Antibody variants against an ASCH domain-containing protein from Candidatus Levybacteria

Target sequence: MHYLLHLPERPFRSIKKGTKKAEGRVFRNTTPYHEMKSGDTITFVNEDTEEKMDVDVLFVHHYPDARKMLVVEGVENISSYGGTIEESIKRYNSFTNYKENIPKYGIYAIGVKPIVKK

Starting antibody Fv, with heavy (HC) and light (LC) chains each numbered sequentially: VH: QVQLVQSGAEVKKPGASVKVSCKASGYTSTVYTMNWVRQAPGQGLEWMGWIYAKLGRIDYAQKVQGRVTMTADTSTSTAYMDLRSLRSDDTAVYYCARNDFLKKVSGMDVWGQGTTVTVSS VL: DIVMTQTPLSLSVTPGQPASISCKSSQSLVDRDRNNKLYWYLQKPGQPPQLLIYEASNRFSGVPDRFSGSGSGTDFTLKISRVEAEDVGIYYCMQNLQSPLTFGQGTKVEIK

Predicted structure:
């Protein structure tokens, strides 16, 4: 399967550089993150510039909450903003529906790697 | 080519229960939510809830919480909505509607024909 | 809950004339991927609702090009460039951003 997702410049650039190795997403009625698997691909669209980047999906890990995800995946691998686990949890809870839906459905860590081809 | 076919009209007394079925025919995936939407006579559309059978996820509208059970049988491609402790204000047409995650539309694009439920003394 | 407010609640239109329906939401319908989770449905007399417009501005398959959707955030509009007899029915906006899914009150469109 192939997916089209959007990211702000900072996480987009971090994935492109290889410093951010996973993207955190919460179940929603319109996007099947839970169906993604190794071998799938994503095109990320930069919200700020409209630049595109193709990535391979390496894994999809499912966690009961953001703290567990951040501990197991490593903050440095999943957050492009740096800072503490507490700051990252606050940021996830600021996204539309994340505060309400993480307790219901958990959170997915989608492991990604840029496809290097030109 | 995908169709949702619902069970027939029901007439019930207050306090009874009704179970409406919704069978998918044609090609279908398992990667969809089945939504239930009702419409009282002369009124607008009211979402009742959805079920995502593949992951066992369900969300009910607060107004019907505690009286409704949504289930699905993936082997027969059939979803069910069971509404208990019926009241006269539950008189409505009940629709099932599919939201398929594998399509870019990401909305309720296929609807059943509707099932009229009349609750009267 | 996200409240969806439609105006007007009814329209009487001479065939061939344009129609315009407004839908306002109590909060932004923009999701994390910058998509507006706003949908337009038509319910013709005696029929289930049918999808016209998805994600604010995209026509669903088989929908005539006289239907167009626009807007973002909290303010959305459905336009019919030339109303035909088959366009009679009740039009609903719906948000699919978060549960509970909510509809506008409906706009009844009829022919003079």

Every structure and every effect on binding here is a computational prediction, not a measurement.

1. Q: The starting design has no reliable docking position, so the contacts of HC Phe101 in CDR-H3 are unknown. What does HC F101M do?
A: Predicted binding is improved, and this variant becomes the running best. Met101 rests against target Phe27, Asn29 and Pro32, where a flexible side chain may fit better than a rigid ring.

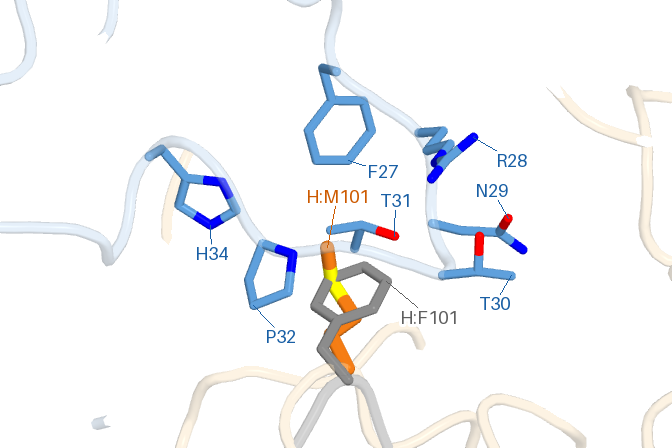
HC F101M beside target Phe27, Asn29 and Pro32, with the old side chain gray, the new one orange and target residues blue. Here and below, any dashes link polar atoms that lie close in one sampled model; the text follows the consensus of the predictions, so the two can differ.

2. Q: HC Tyr52 in CDR-H2 touches target Phe27 and hydrogen-bonds to His34. LC Arg32 in CDR-L1 salt-bridges target Glu23, hydrogen-bonds to Tyr98, and lies against Phe95 and the like-charged Arg25. What follows from HC Y52Q with LC R32I?
A: Computed binding goes down sharply, leaving no dependable pose. Losing the aromatic ring, the salt bridge or both could be responsible.

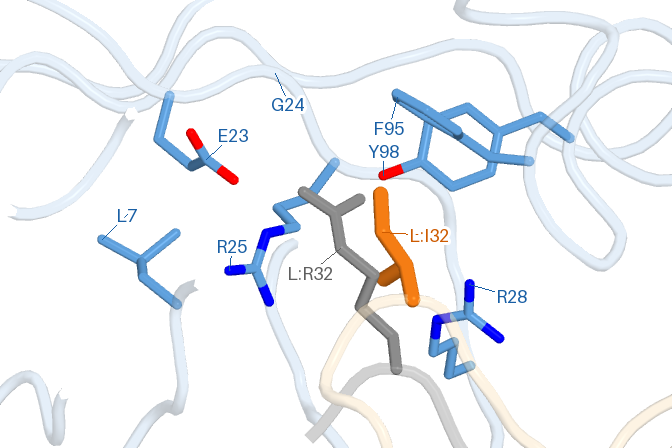
LC R32I near target Glu23, Arg25, Phe95 and Tyr98.

3. Q: LC Asp33 in CDR-L1 pairs with target Arg25 and Arg28, touches Leu5 and hydrogen-bonds with His6. How does LC D33S fare?
A: The variant is expected to be a weaker binder, and its placement is uncertain. Serine can hydrogen-bond, but the arginines probably favor a negative partner.

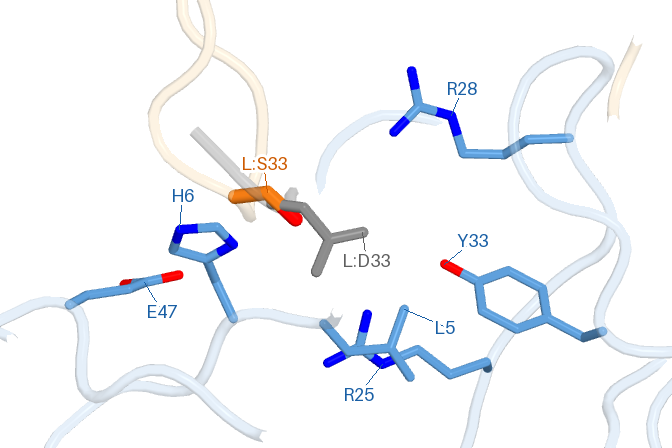
LC D33S near target His6, Arg25 and Arg28.

4. Q: HC Tyr52 and Met101 both touch target Phe27, while LC Asp33 holds the target arginines. What about HC Y52Q, HC M101D and LC D33Y together?
A: The set is predicted to be very damaging. No clear pose emerges, plausibly because it sacrifices both nonpolar packing and charge pairing.

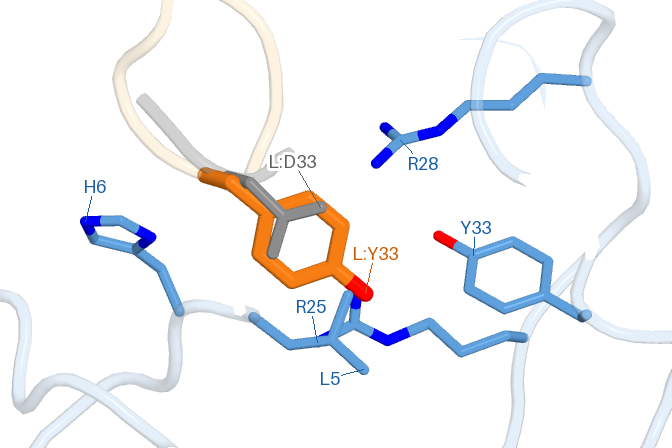
LC D33Y, overlaid on the earlier pose, near target His6, Arg25 and Arg28.

5. Q: HC Arg57 in CDR-H2 lies against target Phe27 and Tyr105 and hydrogen-bonds to Tyr108. HC Met101 touches target Phe27, Asn29 and Pro32, and LC Lys37 in CDR-L1 meets target Thr30. What do HC R57M, HC M101L and LC K37L do?
A: Predicted binding is essentially unchanged, so the running best stays. The new side chains keep the same packing partners, suggesting that hydrocarbon can serve here. The Tyr108 bond goes, while HC Trp50 and Asp59 gain contact with target Tyr105.

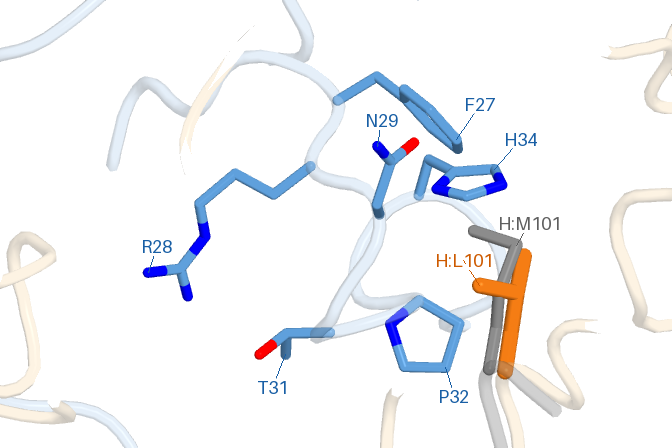
HC M101L beside target Phe27, Asn29 and Pro32.

6. Q: HC Lys54 in CDR-H2 forms a salt bridge with target Glu35. Does HC K54R make a difference?
A: The swap is predicted to be tolerated, with no real gain, and is not kept. Arginine preserves the charge and the bridge, which probably explains the tie, although HC Tyr52 adds a hydrogen bond to that glutamate.

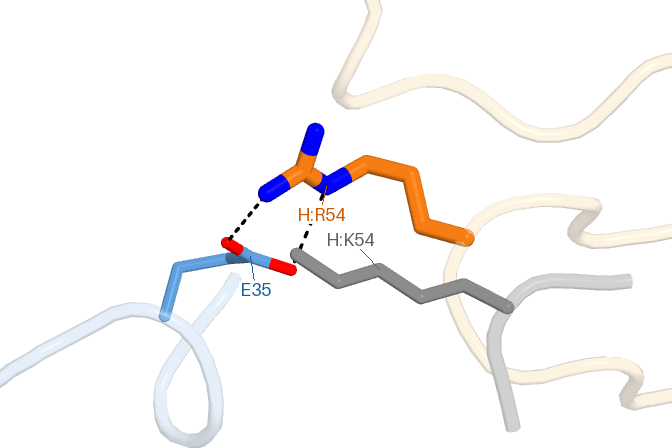
HC K54R beside target Glu35.

7. Q: In CDR-L3, LC Asn96 hydrogen-bonds to target Asn29, and LC Leu97 touches target Thr96 while its backbone bonds to Asn97. How do LC N96D and L97K fare?
A: The variant is predicted to bind far more weakly and has no settled pose. Placing charges among these neutral partners may be costly, though neither swap is tested alone.

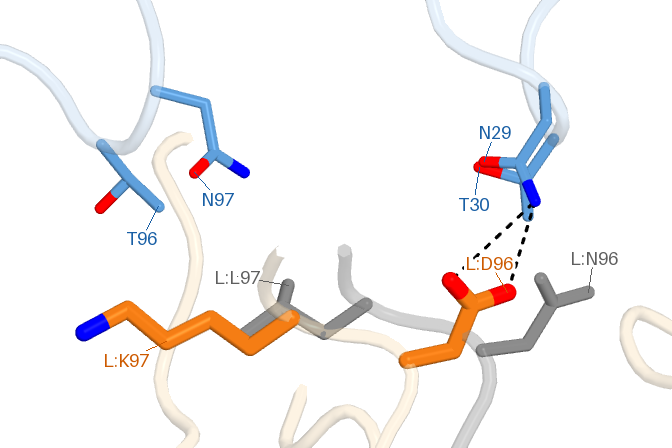
LC N96D and L97K near target Asn29, Thr96 and Asn97.

8. Q: HC Arg57 contacts target Phe27, Tyr105 and Tyr108. What happens with HC R57L alone?
A: Computed binding stays about level, and arginine is retained. Leucine still touches Phe27 and Tyr105 but cannot bond to Tyr108. New hydrogen bonds, from HC Asp59 to target Tyr105 and LC Arg32 to the target Gly24 backbone, may compensate.

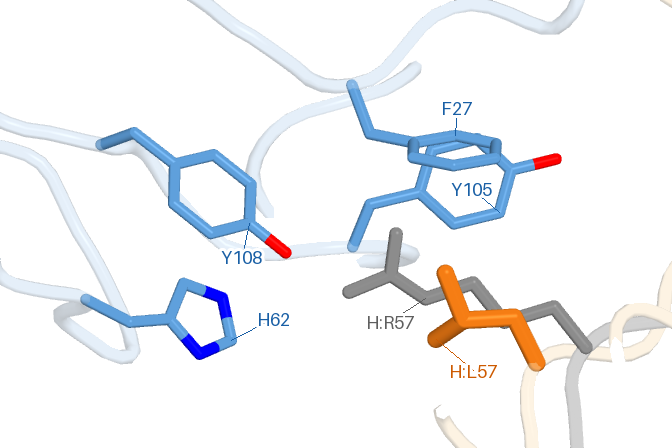
HC R57L near target Phe27, Tyr105 and Tyr108.

9. Q: HC Trp50 in CDR-H2 and HC Met101 both press against target Phe27. What is the effect of HC W50H with M101V?
A: Predicted binding is greatly reduced, and the docking becomes unreliable. Both replacements are smaller, so either might leave the target ring poorly covered.

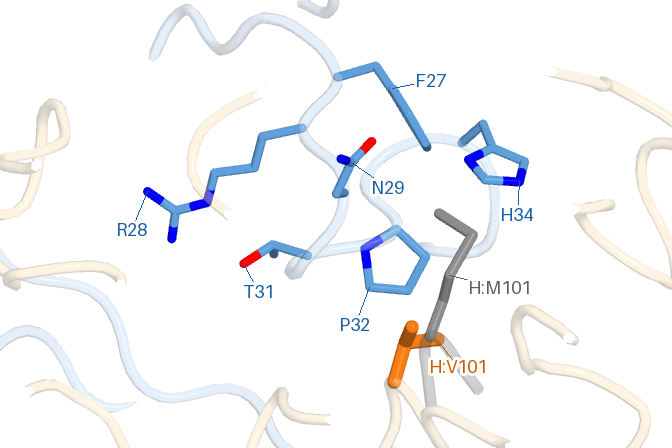
HC M101V beside target Phe27, Asn29 and Pro32.

10. Q: LC Asp31 in CDR-L1 pairs with target Arg28, LC Arg32 pairs with target Glu23, and LC Gln98 in CDR-L3 grazes target Asn97. What comes of LC D31E, R32W and Q98L?
A: A weaker binder is expected, with no trustworthy pose. Removing the Glu23 salt bridge is one plausible cause, but the swaps cannot be separated.

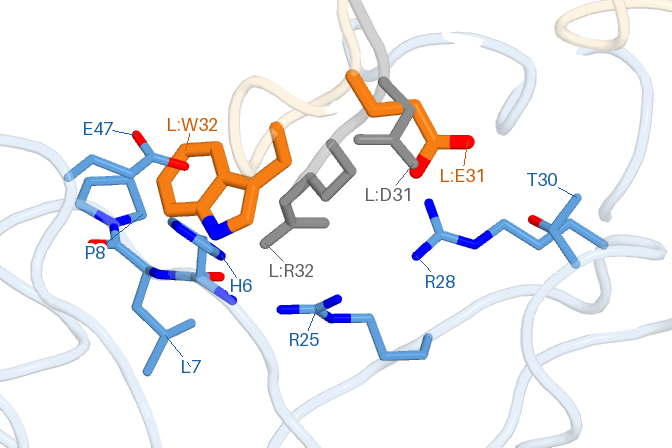
LC D31E and R32W, overlaid on the earlier pose, near target His6, Arg25 and Arg28.

11. Q: HC Arg57 meets target Phe27 and Tyr105, LC Asp33 the target arginines, and LC Leu97 target Thr96. How about HC R57V with LC D33T and L97Q?
A: Computed binding falls steeply, and the antibody cannot be placed with confidence. Trial 3 makes the lost aspartate a suspect, though the other swaps may contribute.

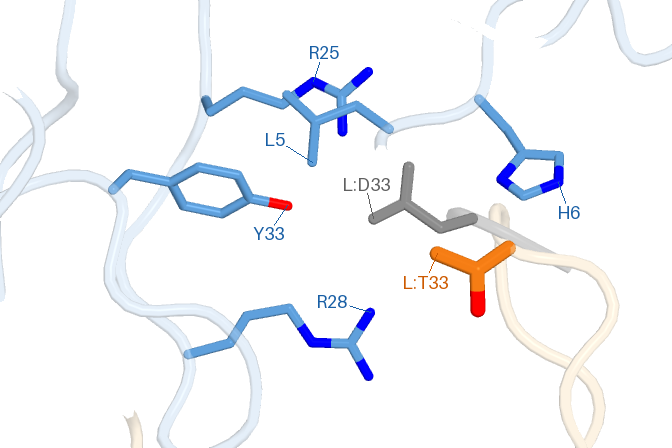
LC D33T near target His6, Arg25 and Arg28.

12. Q: HC Trp50 touches target Phe27, and LC Asp33 bridges target Arg25 and Arg28. What do HC W50V and LC D33Y do together?
A: They are predicted to be severely damaging. There is no firm pose to inspect, but valine offers less packing surface and tyrosine supplies no negative charge, and either could matter.

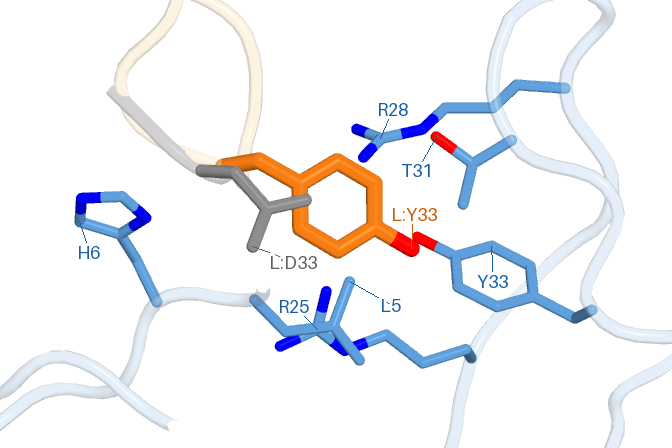
LC D33Y, overlaid on the earlier pose, near target Leu5, Arg25 and Arg28.

13. Q: LC Arg34 in CDR-L1 leans on target Glu47. How does LC R34Q compare?
A: Predicted binding is about the same, and the swap is not carried forward. Glutamine touches target His6 and Glu47, and LC Arg32 gains a salt bridge to the latter. A charge at LC 34 therefore seems dispensable.

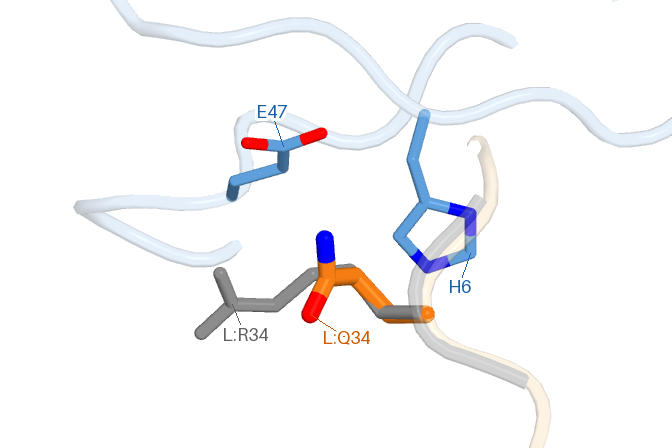
LC R34Q beside target His6 and Glu47.

14. Q: In CDR-H2, HC Trp50 contacts target Phe27 and HC Asp59 pairs with target Lys104. What follows from HC W50Y and D59Q?
A: The variant is expected to be a much weaker binder and lacks a convincing pose. The smaller ring, the missing negative charge or both may account for this.

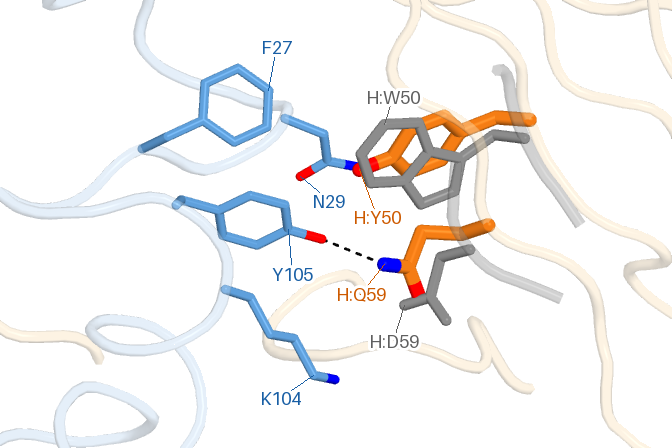
HC W50Y and D59Q near target Phe27, Lys104 and Tyr105.

15. Q: HC Arg57 contacts target Phe27, Tyr105 and Tyr108, LC Lys37 touches target Thr30, and LC Ser99 in CDR-L3 has no consistent target partner. What about HC R57V with LC K37L and S99D?
A: Computed binding goes up substantially, and all three swaps enter the running best. Val57 keeps only the Tyr105 contact, which HC Trp50 now shares, and Leu37 still touches Thr30. Target Arg28 trades its salt bridges with LC Asp31 and Asp33 for one with LC Asp99, and also hydrogen-bonds to LC Asn96. This rearrangement may underlie the gain, although no swap is isolated.

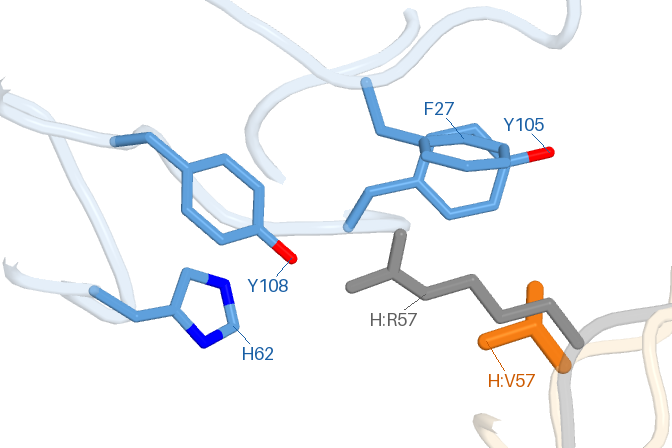
HC R57V near target Phe27, Tyr105 and Tyr108.

16. Q: LC Gln98 now just brushes target Arg28 and Asn97. What does LC Q98W do?
A: The variant is predicted to bind more weakly, so glutamine stays. Tryptophan lies against target Thr96 and Asn97, and the HC gains contacts with target Asn29. However, LC Asn96 and Asp99 lose their bonds to target Arg28, which probably outweighs the additions.

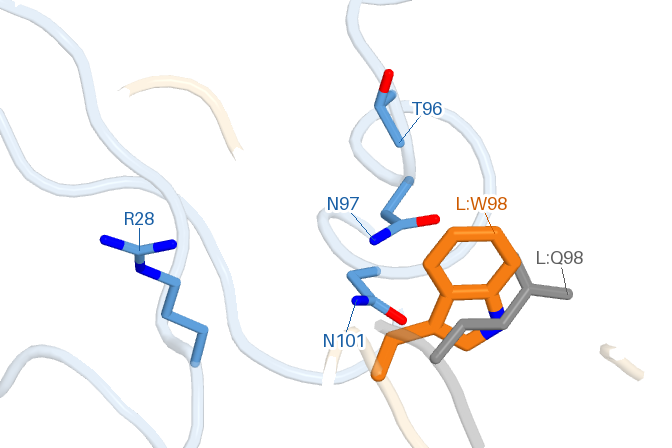
LC Q98W near target Arg28, Thr96 and Asn97.

17. Q: HC Val57 touches target Tyr105, and LC Asp99 pairs with target Arg28. How do HC V57R and LC D99E fare?
A: The pair is predicted to be advantageous and joins the running best. Arg57 regains target Phe27 and the Tyr108 hydrogen bond, while the longer Glu99 keeps the salt bridge. HC Thr33 and Trp50 also gain contact with target Asn29. Either swap could supply the benefit.

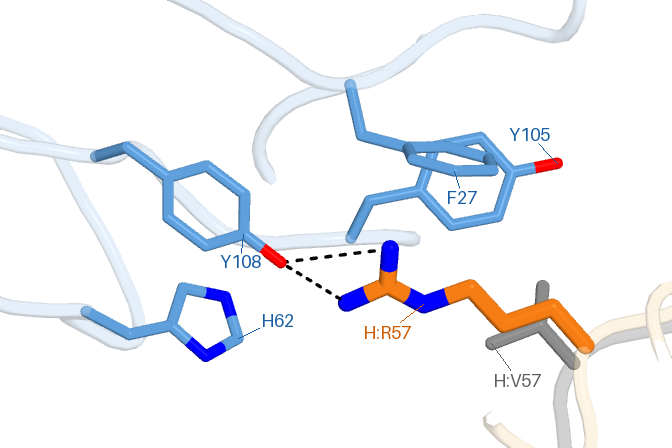
HC V57R near target Phe27, Tyr105 and Tyr108.

The overall best is the trial 17 design, which differs from the start by HC F101M, LC K37L and LC S99E. It has a confidently modelled interface and is predicted to bind far more tightly than the start.

Final sequence: VH: QVQLVQSGAEVKKPGASVKVSCKASGYTSTVYTMNWVRQAPGQGLEWMGWIYAKLGRIDYAQKVQGRVTMTADTSTSTAYMDLRSLRSDDTAVYYCARNDMLKKVSGMDVWGQGTTVTVSS VL: DIVMTQTPLSLSVTPGQPASISCKSSQSLVDRDRNNLLYWYLQKPGQPPQLLIYEASNRFSGVPDRFSGSGSGTDFTLKISRVEAEDVGIYYCMQNLQEPLTFGQGTKVEIK

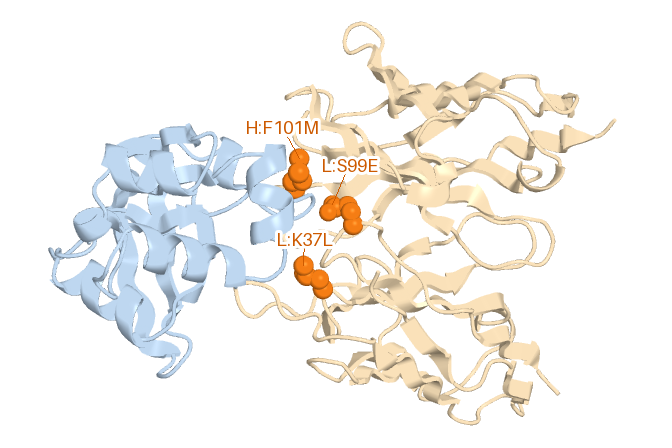
The final complex, with the target pale blue, the binder pale orange and side chains that differ from the start as orange spheres.

The predictions favor aromatic and flexible nonpolar side chains around target Phe27, Asn29 and His34, supplied by HC Trp50, Tyr52 and Met101. At HC 101, methionine is preferred to phenylalanine, and leucine is tolerated in one combination. They also favor complementary charges: LC Asp33 for target Arg25, an acid at LC 99 for target Arg28, LC Arg32 for target Glu23, HC Asp59 for target Lys104, and lysine or arginine at HC 54 for target Glu35. Neutral LC Asn96 and Leu97 add hydrogen bonds around target Arg28, while HC 57, LC 34 and LC 37 appear more permissive.

The predictions argue against removing the acid at LC 33 or placing tryptophan at LC 98. Replacing HC Trp50, Tyr52 or Asp59, replacing LC Arg32, or charging LC 96 and 97 also looks risky, though that evidence comes only from combined swaps.